Shaping a minibinder for a polyketide cyclase

How can a small protein cover a site where oily and charged groups sit side by side? This site, on a polyketide cyclase from Luteolibacter luteus, mixes aromatic rings and methionines with lysines and asparagines across helices, strands and loops. A binder must bury nonpolar surface without stranding polar groups away from water.

The target, possibly one domain of the protein: MEAGWSLSFVRLEALLRDLREIVTSRVFPAPRAVLFEAFRNPQQLVSWWGPKGFRNTFDVFEPKSGGRWRFTMHGPNGTCYPNEKDFIAVVPEERIVFKHIDPVHGFRMTMIYQDEAGGTRLTWRMRFESEEQSAKMADLIAEKNEENFDRLEEHLMHSGMLAG

The 79-residue starting binder: SRALRKYVDEDGFSRFELEGADSEKEKEFVRLLEEAYRYPREGKMAEAQKTLLRLLDEEGLPEAIRDEVLKKLVMIMGF

Computed backbone of the complex, before any changes:
Amino acid sequence: MEAGWSLSFVRLEALLRDLREIVTSRVFPAPRAVLFEAFRNPQQLVSWWGPKGFRNTFDVFEPKSGGRWRFTMHGPNGTCYPNEKDFIAVVPEERIVFKHIDPVHGFRMTMIYQDEAGGTRLTWRMRFESEEQSAKMADLIAEKNEENFDRLEEHLMHSGMLAG
Amino acid sequence: SRALRKYVDEDGFSRFELEGADSEKEKEFVRLLEEAYRYPREGKMAEAQKTLLRLLDEEGLPEAIRDEVLKKLVMIMGF
Repeated sequence: MEAGWSLSFVRLEALLRDLREIVTSRVFPAPRAVLFEAFRNPQQLVSWWGPKGFRNTFDVFEPKSGGRWRFTMHGPNGTCYPNEKDFIAVVPEERIVFKHIDPVHGFRMTMIYQDEAGGTRLTWRMRFESEEQSAKMADLIAEKNEENFDRLEEHLMHSGMLAG
Repeated sequence: SRALRKYVDEDGFSRFELEGADSEKEKEFVRLLEEAYRYPREGKMAEAQKTLLRLLDEEGLPEAIRDEVLKKLVMIMGF
């Protein structure tokens, strides 16, 4: 089954719903449990989270409803970006929801894991507090989310977790 | 179309040079961009955001500077 139909539908839905929401979606050749664990396990997540060229150091990572996520993203030039997020929901193999608290713009991330075509469709719905801000950055944010998905795929490949 | 060159000076701060023009307004845009890059080094993310948003509202902002402003906004937003 071609993922193109599902991806096109998800992109159309984002366009029709709310300009404050940026949707990124991809089918990964791995089971939901594998992808979910890649996020839930901080030893894995530190290796793939963020745009290309970023490293992570985690201070607090409590992936459960009401849990906290406090970490620093280290940019390629040495700049540190402290980051505060709160988990709203963590439903094993199905859904992760968190709020980005600090710095700067608040947004809500909803990560959805669905079986598709012998793998998993992972969908990231990023909903911003301000339509004006999200519209100005939408193309670049989508690009960075695709980079992050590339890093996730590379992580799974290097760990021998991709299904054949 | 006009290139924006980025380099790190001897004190470790990001510097920018916009090719082709030297107007006082464009020099001010570059200065504000450099200021916005310094704020995160001091943990001042809100100040960086304010400066970058001010730049986005400027008439005549060169495309290369606009692109860099947007990149920095996304980076200070985090993930």

All structures here are predicted, and every effect comes from scoring a modelled interface rather than from experiment. Each mutant is compared with the working design, the best so far. Initially that is the starting binder, which the model cannot place with confidence.

What does p.Pro40Asn/p.Leu70Phe/p.Phe79Asp do, changing the binder's first helix, third helix and tail? It ranks worse. The tail trades an aromatic ring for a carboxylate, but with neither design reliably placed, no contact explains the decline.

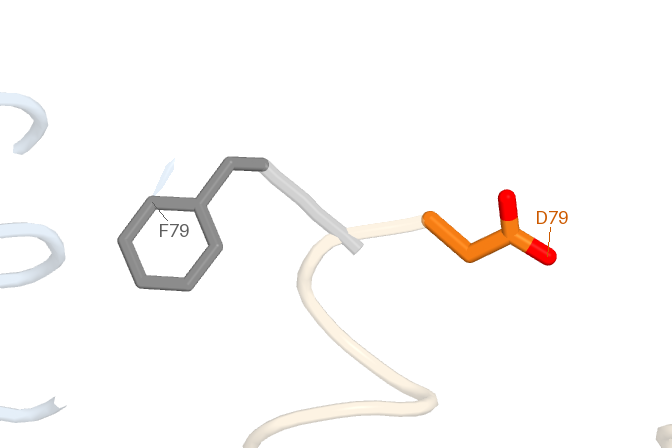
Position 79 in p.Phe79Asp, with the old binder laid onto the new pose and no target residue near enough to draw; close-ups show old side chains gray, new ones orange and target residues blue. Throughout, dashed lines are the polar contacts of just the one model drawn; the text counts only contacts that most of the models share.

How does p.Leu73Ile/p.Val74Ile/p.Phe79Glu fare, with two isoleucines in the third helix and an acidic tail? The ranking is about level. The helix keeps its hydrophobic character, and the binding mode remains uncertain.

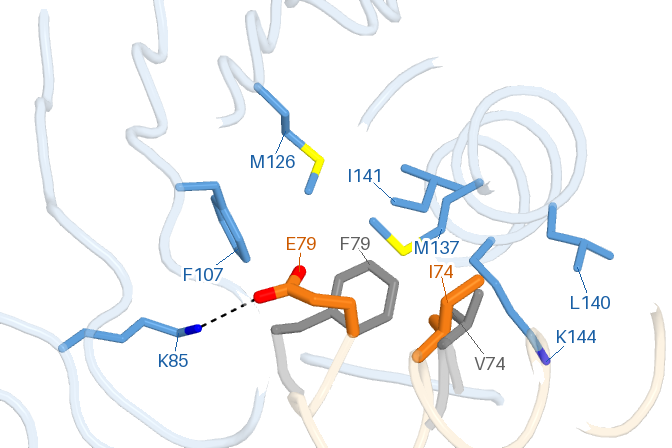
The mutations p.Phe79Glu and p.Val74Ile, with target residues including Lys85, Phe107, Met137 and Leu140.

What about p.Gln49Met/p.Met75Ile, in the second and third helices? The calculation is largely indifferent. Removing an amide at one position and adding a branch at the other still yields no dependable pose.

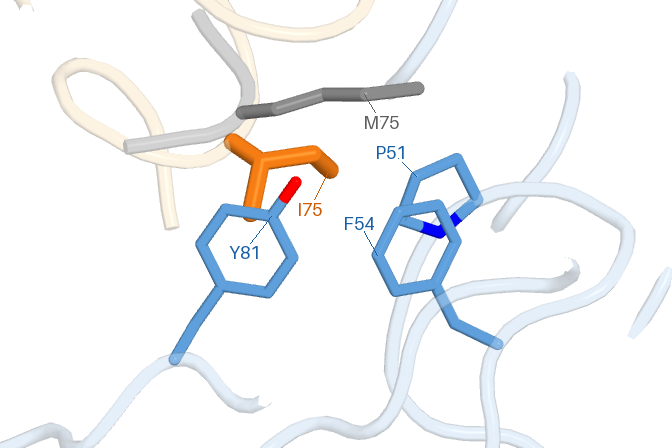
The mutation p.Met75Ile, with target Pro51, Phe54 and Tyr81.

What follows from p.Lys6Gln/p.Val74Pro/p.Ile76Met, in the first strand and third helix? This mutant is disfavored by the calculation. Proline lacks the backbone NH used in helical hydrogen bonding and may distort the helix here, though no trustworthy complex supports that guess.

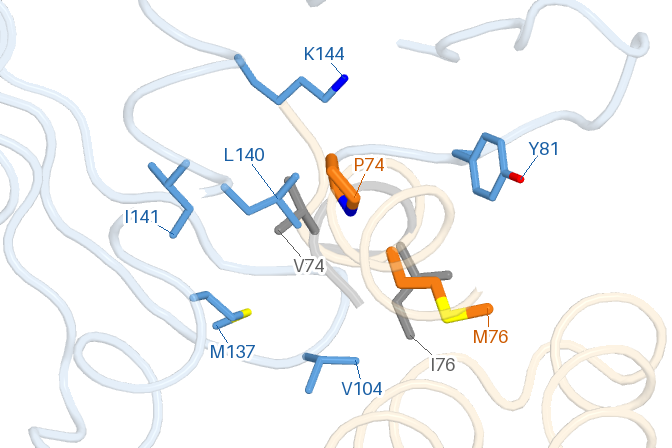
The mutations p.Val74Pro and p.Ile76Met, with target residues including Tyr81, Val104, Met137 and Leu140.

How does p.Leu53His/p.Lys72Tyr/p.Met77Ala compare, adding rings to the second and third helices while trimming a methionine? It ranks much the same. The binder's placement stays unresolved, so this hardly shows that these positions are unimportant.

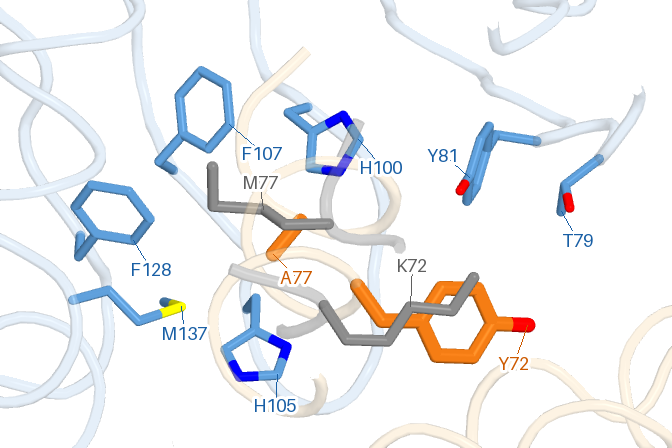
The mutations p.Met77Ala and p.Lys72Tyr, with target residues including Tyr81, His100, Phe107 and Met137.

And p.Pro40Tyr/p.Lys72Arg/p.Phe79Asp, which gives the tail aspartate different partners? It is predicted to weaken binding. Both Asp79 mutants lose ground, but each carries other mutations and neither has a reliable pose. The starting binder remains the working design.

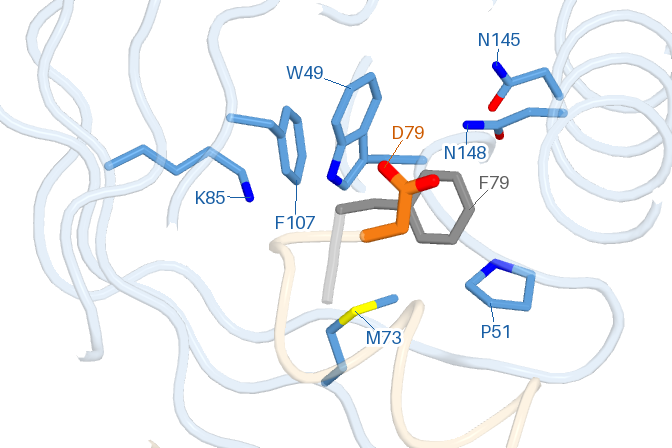
The mutation p.Phe79Asp, with target residues including Trp49, Lys85, Phe107 and Asn148.

What happens with p.Arg41Lys/p.Met75Ala/p.Phe79Met, which swaps a first-helix base, shrinks a third-helix side chain and makes the tail residue flexible? The modelled interface improves, and this becomes the working design. A credible pose emerges, with the binder's Met79 nestled against target Phe107, Met126 and Ile141. Its Ala75 grazes target Phe54 and Tyr81, while Lys41 has no lasting partner. Methionine may bend into a pocket that a rigid ring fits poorly, and alanine may let the helix approach, but neither effect is isolated.

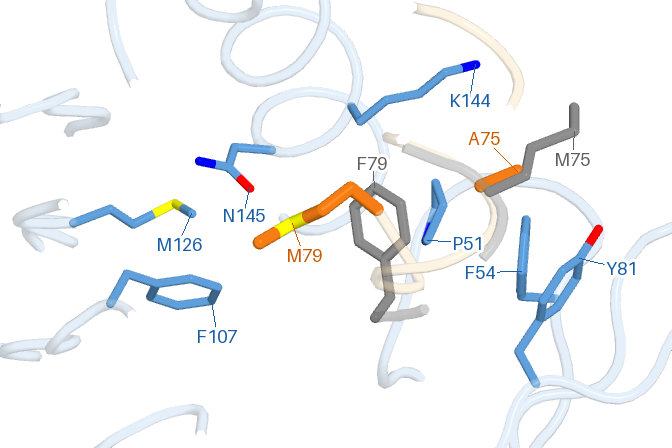
The mutations p.Phe79Met and p.Met75Ala, with the old binder laid onto the new pose and target residues including Phe54, Tyr81, Phe107 and Met126.

What does p.Asp57Arg/p.Leu70Asp/p.Met77Leu bring, reversing a second-helix charge and altering two nonpolar residues in the third? It ranks worse, and the pose becomes uncertain. Beforehand, the binder's Asp57 forms a salt bridge with target Lys136, despite lying near the like-charged Glu132, and its Leu70 leans on that same lysine. Its Met77 touches target Val104 and Met137, with a backbone hydrogen bond to Asn83. Arginine could repel Lys136 and aspartate offers less nonpolar surface than leucine, so there are several plausible causes.

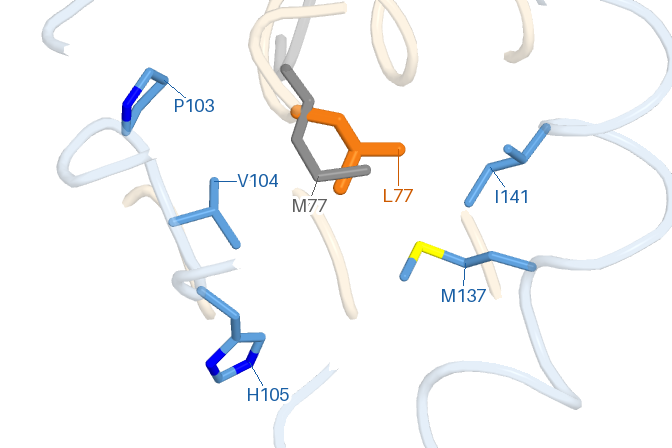
The mutation p.Met77Leu, with target residues including Val104, His105, Met137 and Ile141.

How does the calculation treat p.Asp57Gln/p.Met79Tyr, with a neutral amide in the second helix and a phenol at the tail? It disfavors the pair, and again cannot settle on a pose. Glutamine cannot make the salt bridge to target Lys136. Tyrosine may also be too stiff or polar for methionine's place beside target Phe107, Met126 and Ile141.

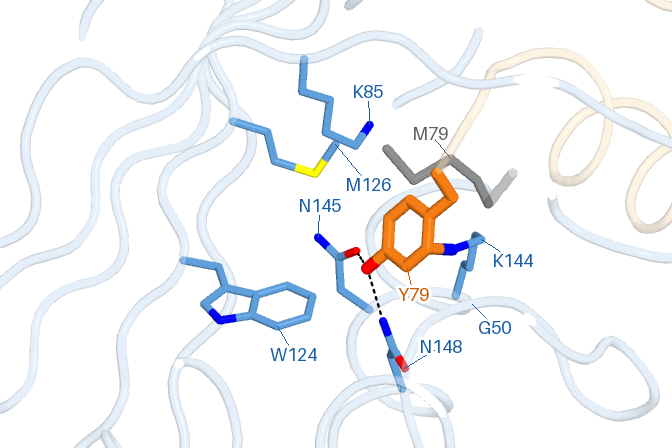
The mutation p.Met79Tyr, with target residues including Lys85, Trp124, Met126 and Asn148.

What of the subtler p.Asp57Asn/p.Ile76Val, which removes a charge and a third-helix methyl group? The modelled interface deteriorates. The binder's Asn57 has no stable contact, and Val76 only brushes target Tyr81, Pro103 and Val104, against which isoleucine sits snugly. The binder shifts, bringing its Leu70 and Leu73 onto target Leu140 but taking its Leu53 off His105. Every Asp57 replacement ranks worse, suggesting that the salt bridge helps this pose, although none is tested alone.

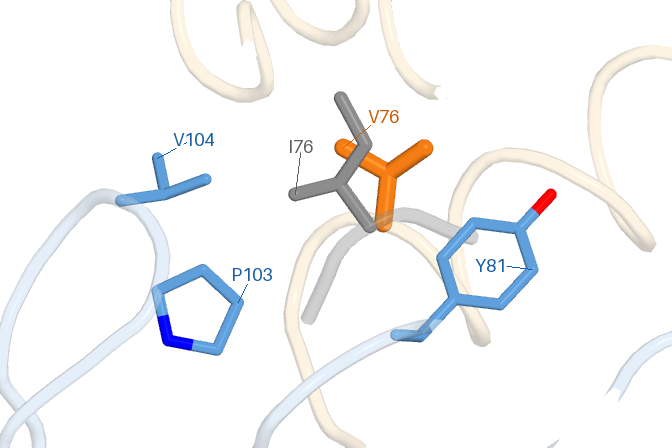
The mutation p.Ile76Val, with target Tyr81, Pro103 and Val104.

What comes of p.Lys72Pro/p.Leu73Tyr/p.Val74Ser, three neighbors in the third helix? The trio is predicted to strengthen binding greatly and becomes the working design. The binder's Pro72 gives up lysine's hydrogen bond to target Tyr81, keeping only a light touch. Position 73 moves from target Val104 to Met137, and position 74 from Met137 and Leu140 to Pro51 and Lys144. As the pose shifts, binder Ser14 hydrogen-bonds to target Asn77, and binder Pro40 and Lys41 meet Tyr81 and Thr79, while some older packing is lost. Proline may reshape the helix so that tyrosine takes over valine's nonpolar role, but the credit belongs to all three together.

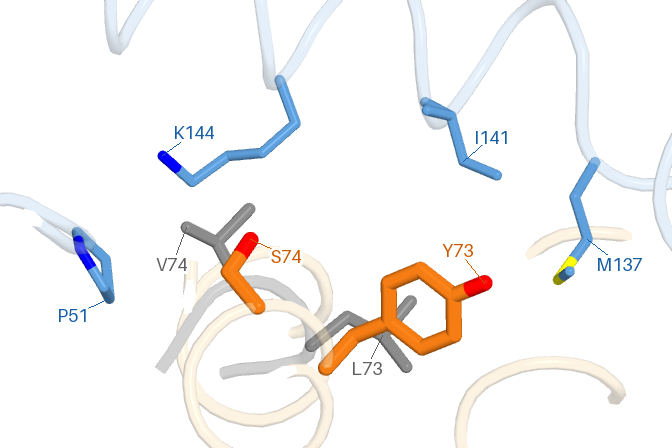
The mutations p.Val74Ser and p.Leu73Tyr, with the old binder laid onto the new pose and target Pro51, Met137, Ile141 and Lys144.

Where does p.Lys25Glu/p.Gln49Tyr/p.Val69Ala lead, with a mutation in each helix? It ranks better and is carried forward. Glutamine at binder position 49 touches target Val104; tyrosine keeps that contact and also packs against and hydrogen-bonds to His105. A ring bearing a hydroxyl suits such a partly polar patch. Positions 25 and 69 have no persistent target contact before or after, making Tyr49 the likeliest contributor. Elsewhere, the binder's Met79 gains a backbone hydrogen bond to target Asn148, while its Met77 leaves Phe128.

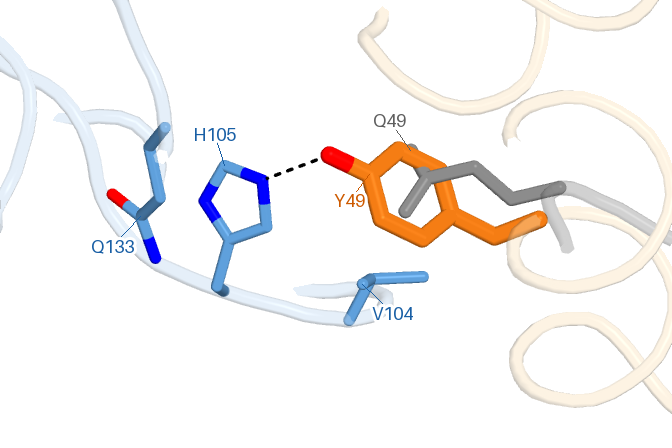
The mutation p.Gln49Tyr, with target Val104, His105 and Gln133.

What if the third helix exchanges two positive charges for rings, in p.Arg66Tyr/p.Lys71Pro? The mutant ranks far worse, and confidence in the pose is lost. The binder's Arg66 lies along target Leu140 and pairs with Glu143, a salt bridge tyrosine cannot reproduce. Its Lys71 rests on target Pro51 and Phe54, and a proline there, directly before Pro72, may also strain the backbone.

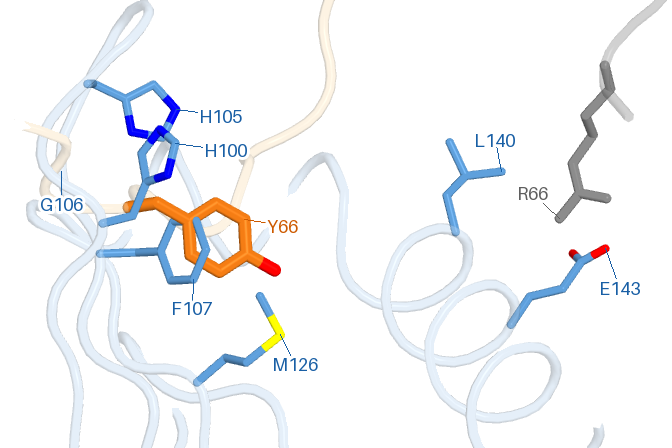
The mutation p.Arg66Tyr, with the mutant laid onto the earlier design's pose and target residues including His105, Phe107, Leu140 and Glu143.

How about p.Pro40Ala/p.Lys71Leu, placing helix-friendly residues in the first and third helices? The calculation favors it, making it the working design. The binder's Ala40 touches target Tyr81 as proline does. Its Leu71 keeps target Phe54 but not Pro51, and its Lys41 leaves Thr79. With no contact gained, the list of partners does not explain the improvement. Leucine may simply suit an aromatic neighbor better, and lysine's charge appears dispensable here.

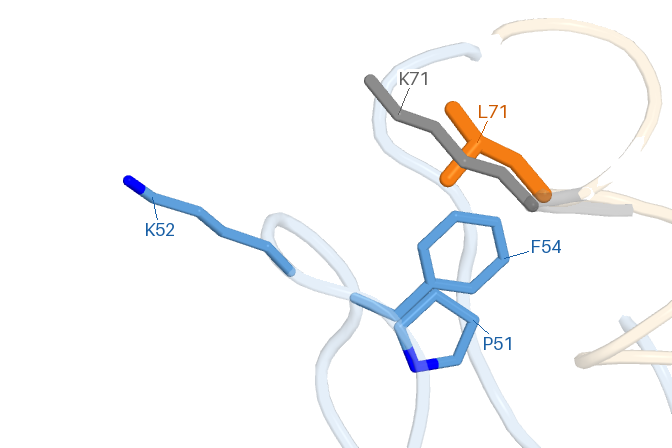
The mutation p.Lys71Leu, with target Pro51, Lys52 and Phe54.

What is the effect of p.Leu53Arg/p.Ser74Arg, which adds arginines to the second and third helices? The modelled interface deteriorates sharply. At binder position 53, leucine's packing on target Met137 gives way to glancing contact with Lys136 and Leu140. Position 74 moves from target Pro51 to Lys144. Both arginines thus lie near lysines, where repulsion is plausible. The binder's Gly78 gains a backbone hydrogen bond to target Lys85, but its Leu56, Tyr73 and Ala75 lose Leu140, Ile141 and Met73, respectively.

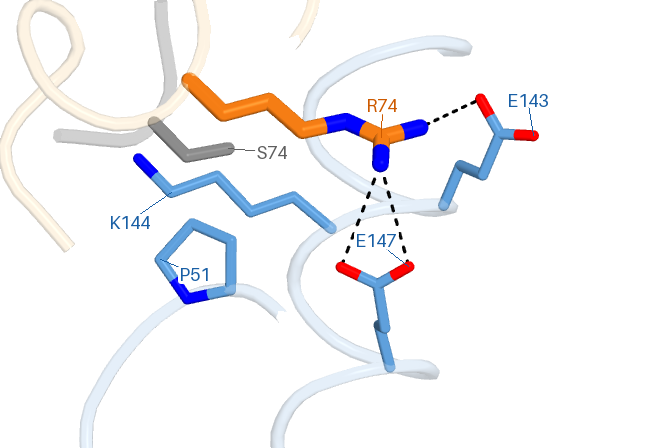
The mutation p.Ser74Arg, with target Pro51, Glu143, Lys144 and Glu147.

The best design overall is the one reached with p.Pro40Ala/p.Lys71Leu. It ranks far better than the starting binder and has a confidently predicted interface.

Its sequence: SRALRKYVDEDGFSRFELEGADSEEEKEFVRLLEEAYRYAKEGKMAEAYKTLLRLLDEEGLPEAIRDEALLPYSAIMGM

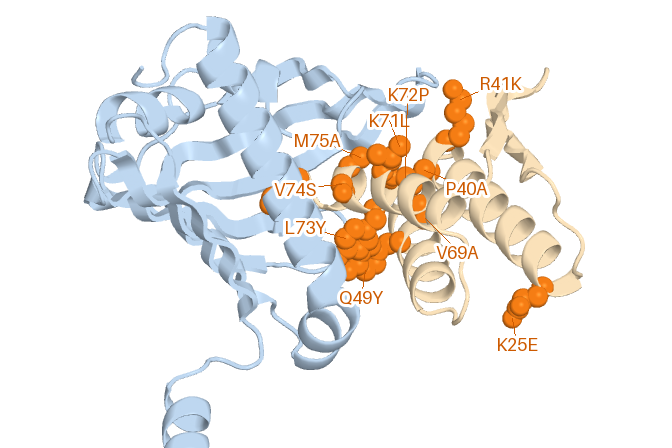
The whole final complex, with the target pale blue, the binder pale orange and side chains that differ from the start as orange spheres.

So what does this target want? The predictions favor a flexible, nonpolar Met79 at the binder's tail, among target Trp49, Phe107, Met109, Trp124 and Met126. The binder's backbone from Ala75 to Gly78 meets the polar groups nearby, hydrogen-bonding to target Trp49, Asn83, Lys85 and His100. Small side chains are favored at binder positions 74 and 75, alongside Pro72 and the bulkier Ile76 on target Tyr81, Leu71 on Phe54, and Met77 on Phe107.

The target's helical patch of Met137, Leu140 and Ile141 is covered by the binder's Leu53, Leu56, Leu70 and Tyr73. At the edges, the predictions favor binder Tyr49 against target Val104 and His105, and Arg66 paired with Glu143. Binder Asp57 seems useful in the earlier pose but has no contact in the final one.

The calculation disfavors mutants with aspartate or tyrosine at binder position 79, proline at 71 or 74, a shortened side chain at 76, loss of Arg66, or arginines at 53 and 74. Since mutations always come in groups, each preference is an inference from computed structures.